A phenylalanine, flanked by an aspartate and an arginine, sits in a loop at the binding site of the target, a polymerase nucleotidyl transferase domain-containing protein. Neighboring helices and strands complete the site, and the binder is an antibody Fv.

Target: MSLKLQVNLQTAKLAEFSRRYGVRELSLFGSVLRGDFRPDSDIDVLVDFEPNAQHSLYDLVRMEEELGALFGRKVDLVEKSGLRNPFRRHEILRTRQVIFAA

Starting design: VH: QVQLVQSGAEVKKPGASVKVSCKASGYTLTDYMINWMRQAPGQGLEWMGWIMPFVVLPTYADKFQGRVTFTLDTSISTAYMELSRLRSDDTAVYYCARGGGEKGGSYLYYWGQGTLVTVSS VL: DVVMTQSPLSLPVTLGQPASISCRSSQSLLDSKGKNYLHWYLQKPGQSPQLLIYLASKRASGVPDRFSGSGSGTDFTLKISRVEAEDVGVYYCMQTFLPPRTFGQGTKLEIK

Predicted structure:
């Protein structure tokens, strides 16, 4: 399977995922972006939900599992609205890499 | 042993494209980012971007946006950088380097040997 | 973009004497956990760059202890306590805190 086809399929899967869960933006952050990533590293994903999206803790677990299957690695999902430490929030938002935006 | 071996030197005319390969061994290509740098003769190092293999998402420095493409062929453990619409000021040595040092980290510990691309007008 | 500024750009040194290279960033490279994402490389003539110092102050494997790094935030220094002939080359600082990753202009160390 060519790399171009894999990218297109992954983009389509992220769009379908985002529609189902009411996601406005998905981003990578943390050690993966700084080059600290290894085969046993978890992928930190920041999710920004659409304003009217409602979801349970079970939905968040399911989202982690679905993203983990898509990326082939364990995903640690963090909600943007849950970032309350202003220094950590500032660092994450400055350094994140957007992988999906509605 | 981690090793990055790049393709050989190339001579190109303005307006052409070049595709530089970077073959990885001693680790699984998709486990770490590949960074691309270049260095014009007598000049400093310039970061061109990286590719994140686990989501197959390249990031390009603004200067190269629209002219450069990073790709992977995981079946042969090889990363590629293609630069189009070449100009004489694209003459440089091009390097691939793996992110995540020996124990992880953002520093670039493993570098390819470099590929000289000469664009003669 | 984070601009990295090295000084001096040319550094002639007598063998056995100390050398010092400055690197300044246009914004802080210090994260919330106290790490400085500033690294030093040496490019010897005809070679690929090689890592000397990572995270401002840590020596890479195999790097002699006459090399040391210091600094935090926006102001960083690489020191060589006694310059040897094998230290000739161009020294670069690089930041990896924010994309795009950026290098200083380079400092060419030469033996006079």

Every structure here, like every gain, loss or tie, is a computational estimate, not a measurement. Binder residues are marked VH or VL and numbered sequentially along each chain; unmarked residues are the target's. Each variant is compared with its parent, the best design so far.

## Variant 1

What does VH Val55→Leu + VL Phe97→Leu do to the starting design?

Result: The pair is predicted to improve binding and is carried forward. In CDR-H2, the longer VH Leu55 keeps Phe71 and also reaches Leu28, while VL Leu97 largely gives up the packing against Arg34. The added hydrophobic contact plausibly outweighs that loss.

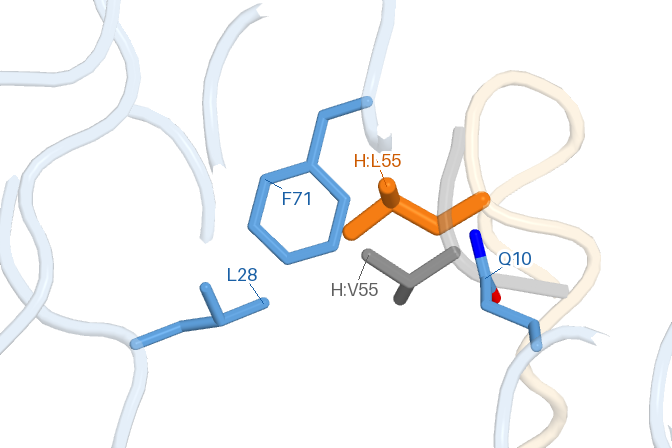
VH Val55→Leu (old side chain gray, new orange) with the target's Gln10, Leu28 and Phe71 (blue). Only one of the repeated predictions is pictured each time, with dashes for its possible hydrogen bonds; only those that persist from model to model count as bonds in the text.

## Variant 2

How does VH Trp50→Tyr + VL Ser32→His fare?

Result: Predicted binding is about unchanged, so the parent stays. VH Tyr50 trades packing on Leu33 for a hydrogen bond to Gln97, and VL His32 adds packing to the existing hydrogen bonds with Glu91.

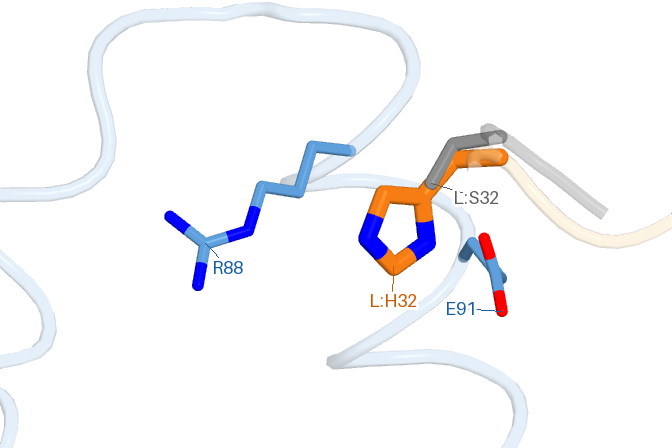
VL Ser32→His with Arg88 and Glu91.

## Variant 3

What follows from VH Asp31→Ile + VL Arg101→Glu?

Result: The edits are computed to be unfavorable. The variant cannot be placed reliably on the target, so its contacts are unknown. Isoleucine cannot, however, form the salt bridge that VH Asp31 makes with Arg73.

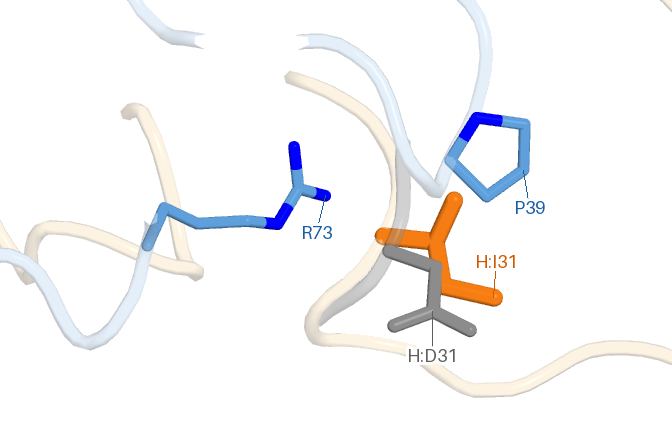
VH Asp31→Ile with Pro39 and Arg73.

## Variant 4

What is the effect of VH Met52→Ile + VH Pro58→Thr + VH Ser106→Pro?

Result: This variant is predicted to improve binding greatly and becomes the parent. In CDR-H3, VH Pro106 rests against Asp36, whereas serine lay against Arg34 and Gly35. VH Ile52 gives up Leu28, but VH Met33 now meets Gly35 and Phe37, and VH Ile51 meets Leu3. The loops may seat better overall, though no single edit can be credited.

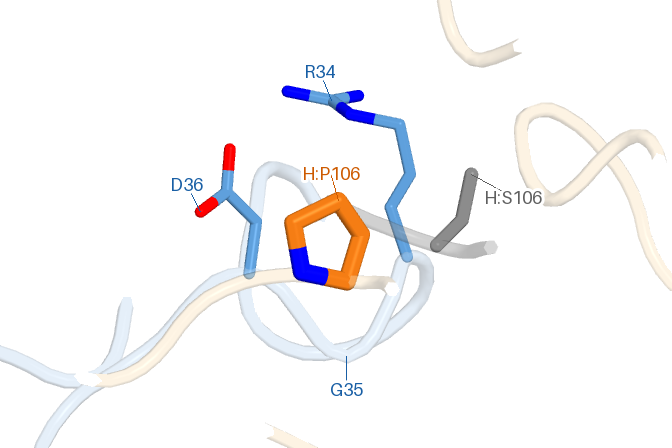
VH Ser106→Pro with Arg34, Gly35 and Asp36.

## Variant 5

How does the site take VH Val56→Trp + VL Asp31→Trp + VL Leu98→Trp?

Result: The three tryptophans are predicted to impair binding. VH Trp56 adds contacts on the target's N-terminal helix, but VL Trp31 forfeits a salt bridge to Arg34 and VL Trp98 loses Thr95. Extra bulk apparently fails to compensate.

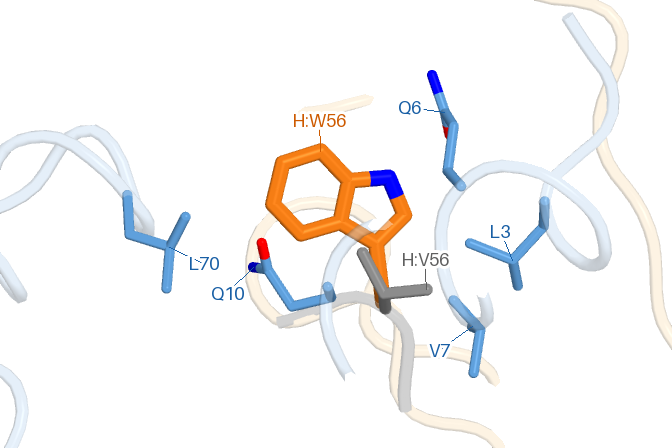
VH Val56→Trp with Leu3, Gln6, Val7 and Gln10.

## Variant 6

What happens with VH Trp50→Tyr + VH Pro106→Arg?

Result: The combination is computed to be unfavorable. VH Arg106 gains a salt bridge to Asp36, and VH Tyr50 hydrogen-bonds to the Leu33 backbone instead of packing there. The cost may lie nearby: VH Met33 leaves Phe37, and VL Tyr37 loses its hydrogen bond to Arg34.

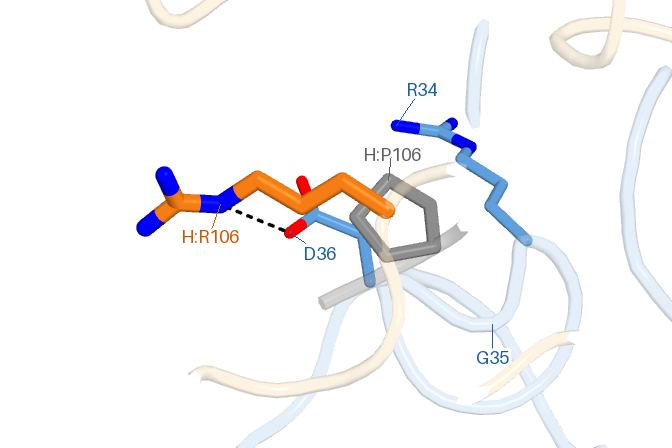
VH Pro106→Arg with Arg34, Gly35 and Asp36.

## Variant 7

How does VH Asp31→Phe + VH Leu57→His + VL Leu97→Tyr compare with the parent?

Result: It is predicted to impair binding. VH His57 and VL Tyr97 form hydrogen bonds to Gln97 and Arg34, respectively, but the salt bridges from VH Asp31 to Arg73 and VL Asp31 to Arg34 vanish. The charge pairs seem to be worth more.

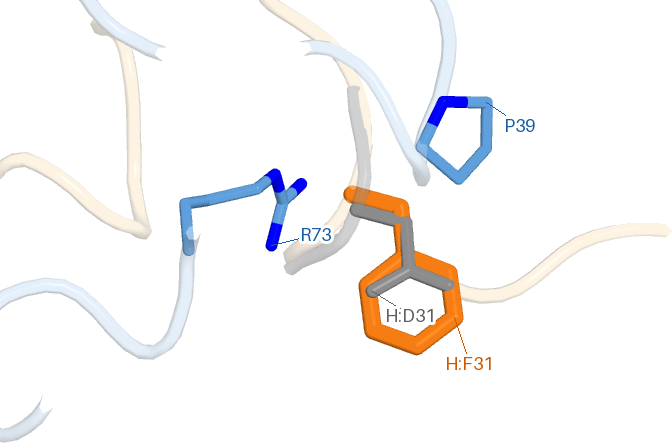
VH Asp31→Phe with Pro39 and Arg73.

## Variant 8

What comes of VH Asp31→Gln + VH Met33→Ser, both in CDR-H1?

Result: Together they are computed to be unfavorable. Neutral VH Gln31 keeps Pro39 but replaces the Arg73 salt bridge with a backbone hydrogen bond. VH Ser33 appears too short to cover Gly35 and Phe37 as methionine does.

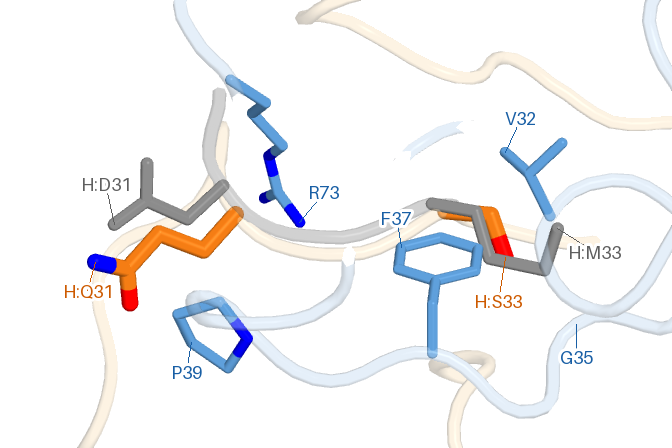
VH Asp31→Gln + VH Met33→Ser with Gly35, Phe37, Pro39 and Arg73.

## Variant 9

Where does VH Val56→Ala + VH Pro106→Leu lead?

Result: These edits are predicted to impair binding severely. The smaller VH Ala56 holds Gln6 and Val7 but loses Gln10. VH Leu106 still meets Asp36, while VH Met33 slips off Phe37. Such modest changes hardly explain the size of the drop; losing proline's rigidity may contribute.

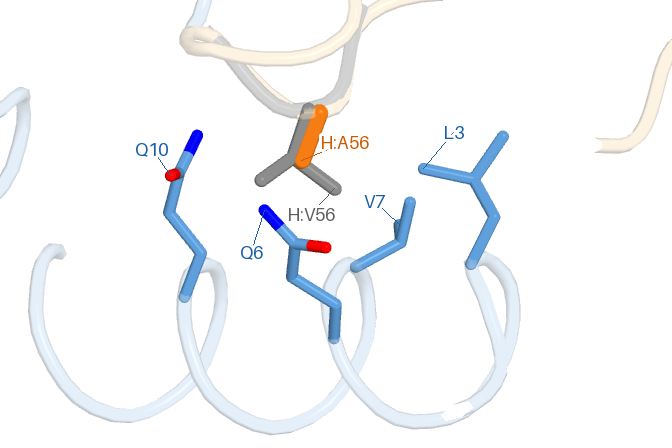
VH Val56→Ala with Leu3, Gln6, Val7 and Gln10.

## Variant 10

What about VH Val56→Asp + VL Tyr37→Leu + VL Leu98→Glu?

Result: The set is computed to be highly unfavorable. VH Asp56 loses Gln6 and puts a charge against nonpolar Val7. VL Leu37 lacks tyrosine's hydrogen bonds to Arg34 and Asp36. VL Glu98 gains a salt bridge to Arg94 but gives up packing there and on Thr95.

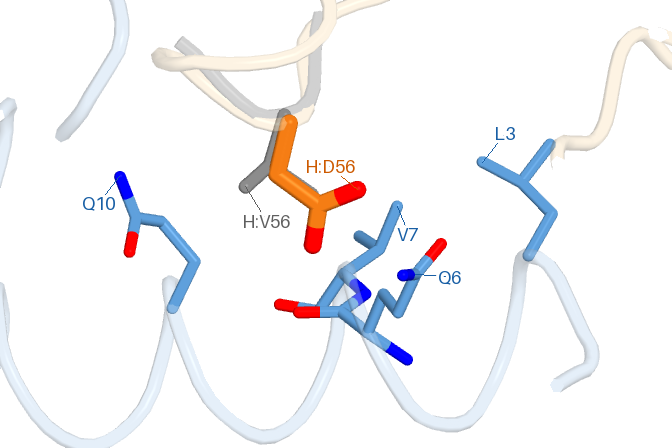
VH Val56→Asp with Leu3, Gln6, Val7 and Gln10.

## Variant 11

How does binding respond to VH Thr59→His + VL Pro100→Lys?

Result: The edits are computed to be favorable, and both pass into the parent. VH His59 hydrogen-bonds to the strand residue Gln97, which threonine only grazed, and VH Thr58 adds a backbone hydrogen bond there. VL Lys100, like the proline, makes no lasting target contact, though it could act indirectly.

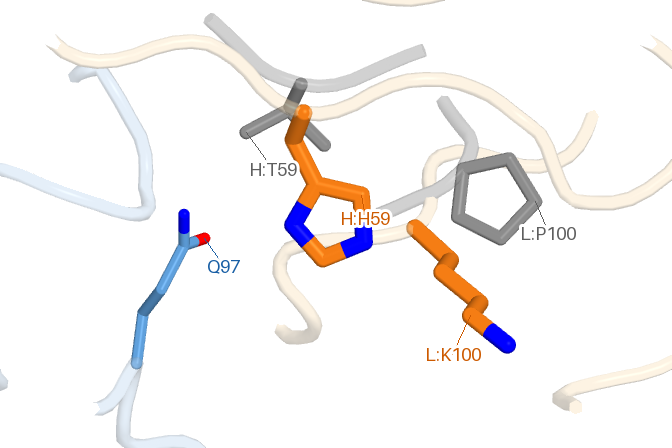
VH Thr59→His + VL Pro100→Lys with Gln97.

## Variant 12

What does VH Trp50→Tyr + VH Thr58→Leu do?

Result: The computed effect is roughly neutral, and the parent is kept. VH Tyr50 again exchanges Leu33 for Gln97. VH Leu58 preserves the backbone hydrogen bond to Gln97, which evidently does not require threonine.

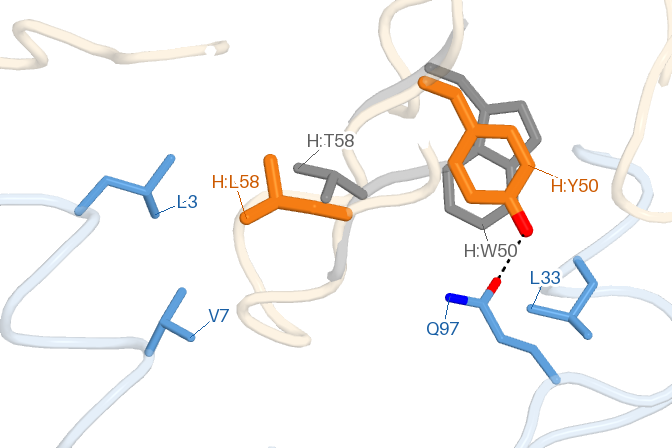
VH Trp50→Tyr + VH Thr58→Leu with Leu3, Val7, Leu33 and Gln97.

## Variant 13

How does VH Thr58→Ser + VL Thr96→Trp turn out?

Result: The pair is predicted to impair binding. VL Trp96 gains packing and a hydrogen bond at Arg34, but VH Ser58 lets go of Gln97. Other VH contacts with Leu3, Phe37 and Pro39 also fade, perhaps outweighing the gains.

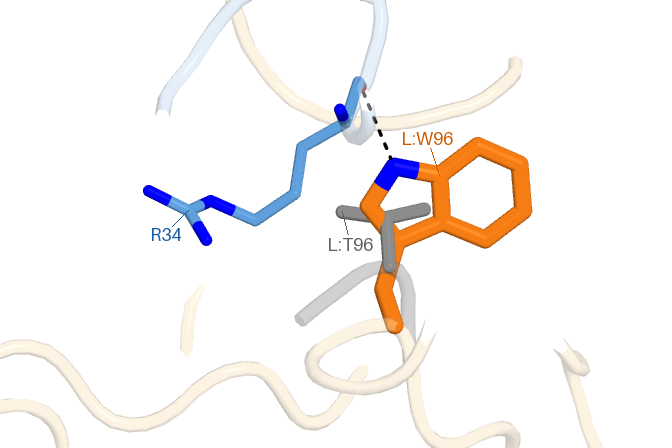
VL Thr96→Trp with Arg34.

## Variant 14

What follows from VH Met33→Glu + VH Val56→Asp + VL Asp31→Tyr?

Result: This variant is computed to be strongly unfavorable. VH Glu33 loses the packing on Gly35 and Phe37, VH Asp56 retains only Gln10, and VL Tyr31 touches Arg34 without a salt bridge. Carboxylates probably suit the two formerly hydrophobic VH positions poorly, since burying a charge is costly.

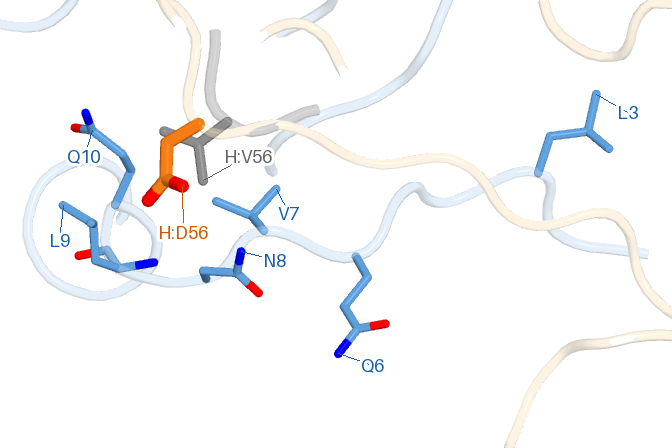
VH Val56→Asp with Leu3, Gln6, Val7 and Gln10.

## Variant 15

What is the effect of VH Phe54→Ile + VH Pro106→Asn + VL Leu30→Asn?

Result: The edits are predicted to impair binding greatly. VH Ile54 keeps Arg73 but misses Phe37 and Ile43, which the aromatic ring reaches. VH Asn106 leaves Asp36. VL position 30 only skims the target either way, making the VH edits the likelier cause.

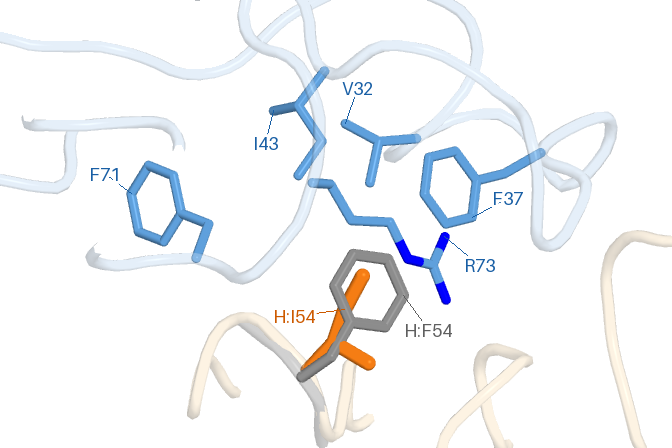
VH Phe54→Ile with Phe37, Ile43 and Arg73.

## Variant 16

How does VH Ile52→Leu + VH Phe54→Leu fare?

Result: The two leucines are computed to be unfavorable. VH Leu52 keeps Val32, but VH Leu54 loses Phe37 and Ile43, and the VH Asp31 salt bridge to Arg73 breaks. Hydrophobicity alone seems unable to replace the ring's reach and shape.

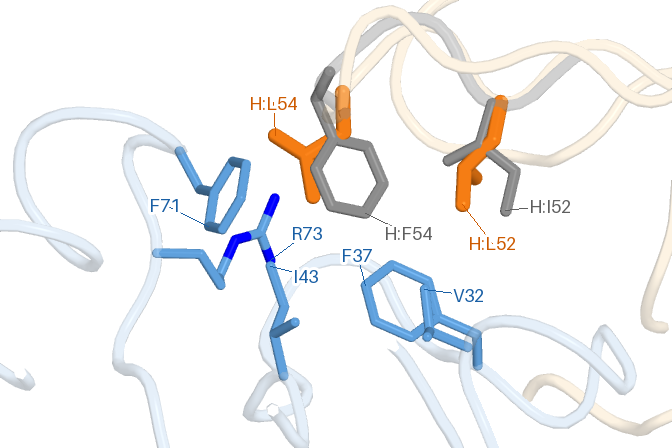
VH Ile52→Leu + VH Phe54→Leu with Val32, Phe37, Ile43 and Arg73.

## Variant 17

What happens with VH Val56→Asn + VH Leu57→Tyr?

Result: The combination is predicted to impair binding sharply. The antibody is modelled in a different orientation: polar VH Asn56 abandons Gln6, Val7 and Gln10, while VH Tyr57 moves from Gln97 to Gln10, Lys13 and Leu70. With the whole pose shifted, neither edit can be singled out.

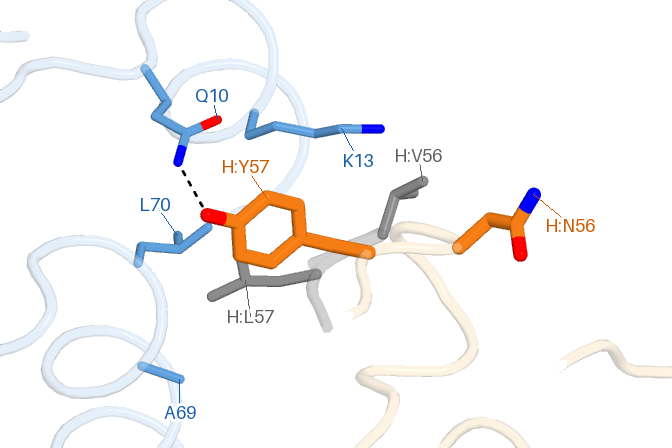
VH Val56→Asn + VH Leu57→Tyr with Gln10, Lys13, Ala69 and Leu70, the parent overlaid on the variant's pose.

## What the target wants

Variant 11 is the best overall and is predicted to bind far better than the start. It carries VH Met52→Ile + VH Val55→Leu + VH Pro58→Thr + VH Thr59→His + VH Ser106→Pro + VL Phe97→Leu + VL Pro100→Lys.

Final design: VH: QVQLVQSGAEVKKPGASVKVSCKASGYTLTDYMINWMRQAPGQGLEWMGWIIPFLVLTHYADKFQGRVTFTLDTSISTAYMELSRLRSDDTAVYYCARGGGEKGGPYLYYWGQGTLVTVSS VL: DVVMTQSPLSLPVTLGQPASISCRSSQSLLDSKGKNYLHWYLQKPGQSPQLLIYLASKRASGVPDRFSGSGSGTDFTLKISRVEAEDVGVYYCMQTLLPKRTFGQGTKLEIK

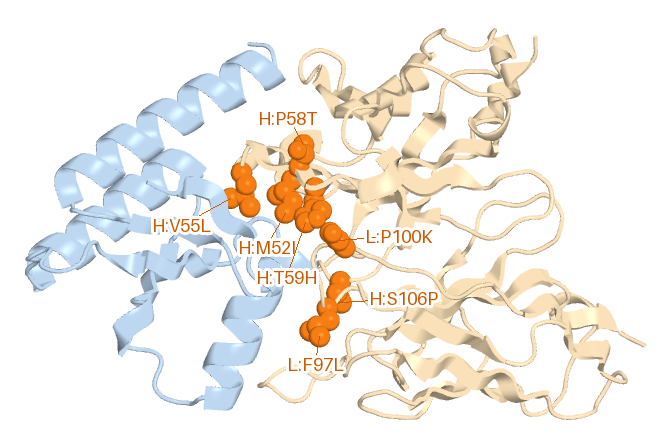
The final complex, with the target pale blue, the binder pale orange and side chains that differ from the start as orange spheres.

Because the edits come in groups, preferences at single positions are inferences. The predictions favor a hydrophobic CDR-H2: an aromatic VH Phe54 against Phe37 and Ile43, VH Leu55 spanning Leu28 and Phe71, and a compact VH Val56 on the N-terminal helix. Beside these, VH His59 and a backbone contact from VH position 58 supply hydrogen bonds to Gln97.

Along the target's loop, they favor nonpolar VH Met33 on Gly35 and Phe37, with rigid VH Pro106 and hydrogen-bonding VL Tyr37 at Asp36. They also favor acidic partners for two arginines: VH Asp31 for Arg73 and VL Asp31 for Arg34.

They disfavor combinations that remove those aspartates, replace the ring at VH 54 or the proline at VH 106, make VH 33 or VH 56 polar, or markedly resize VH 56. A new hydrogen bond or salt bridge often brings no predicted benefit when established contacts are lost along the way.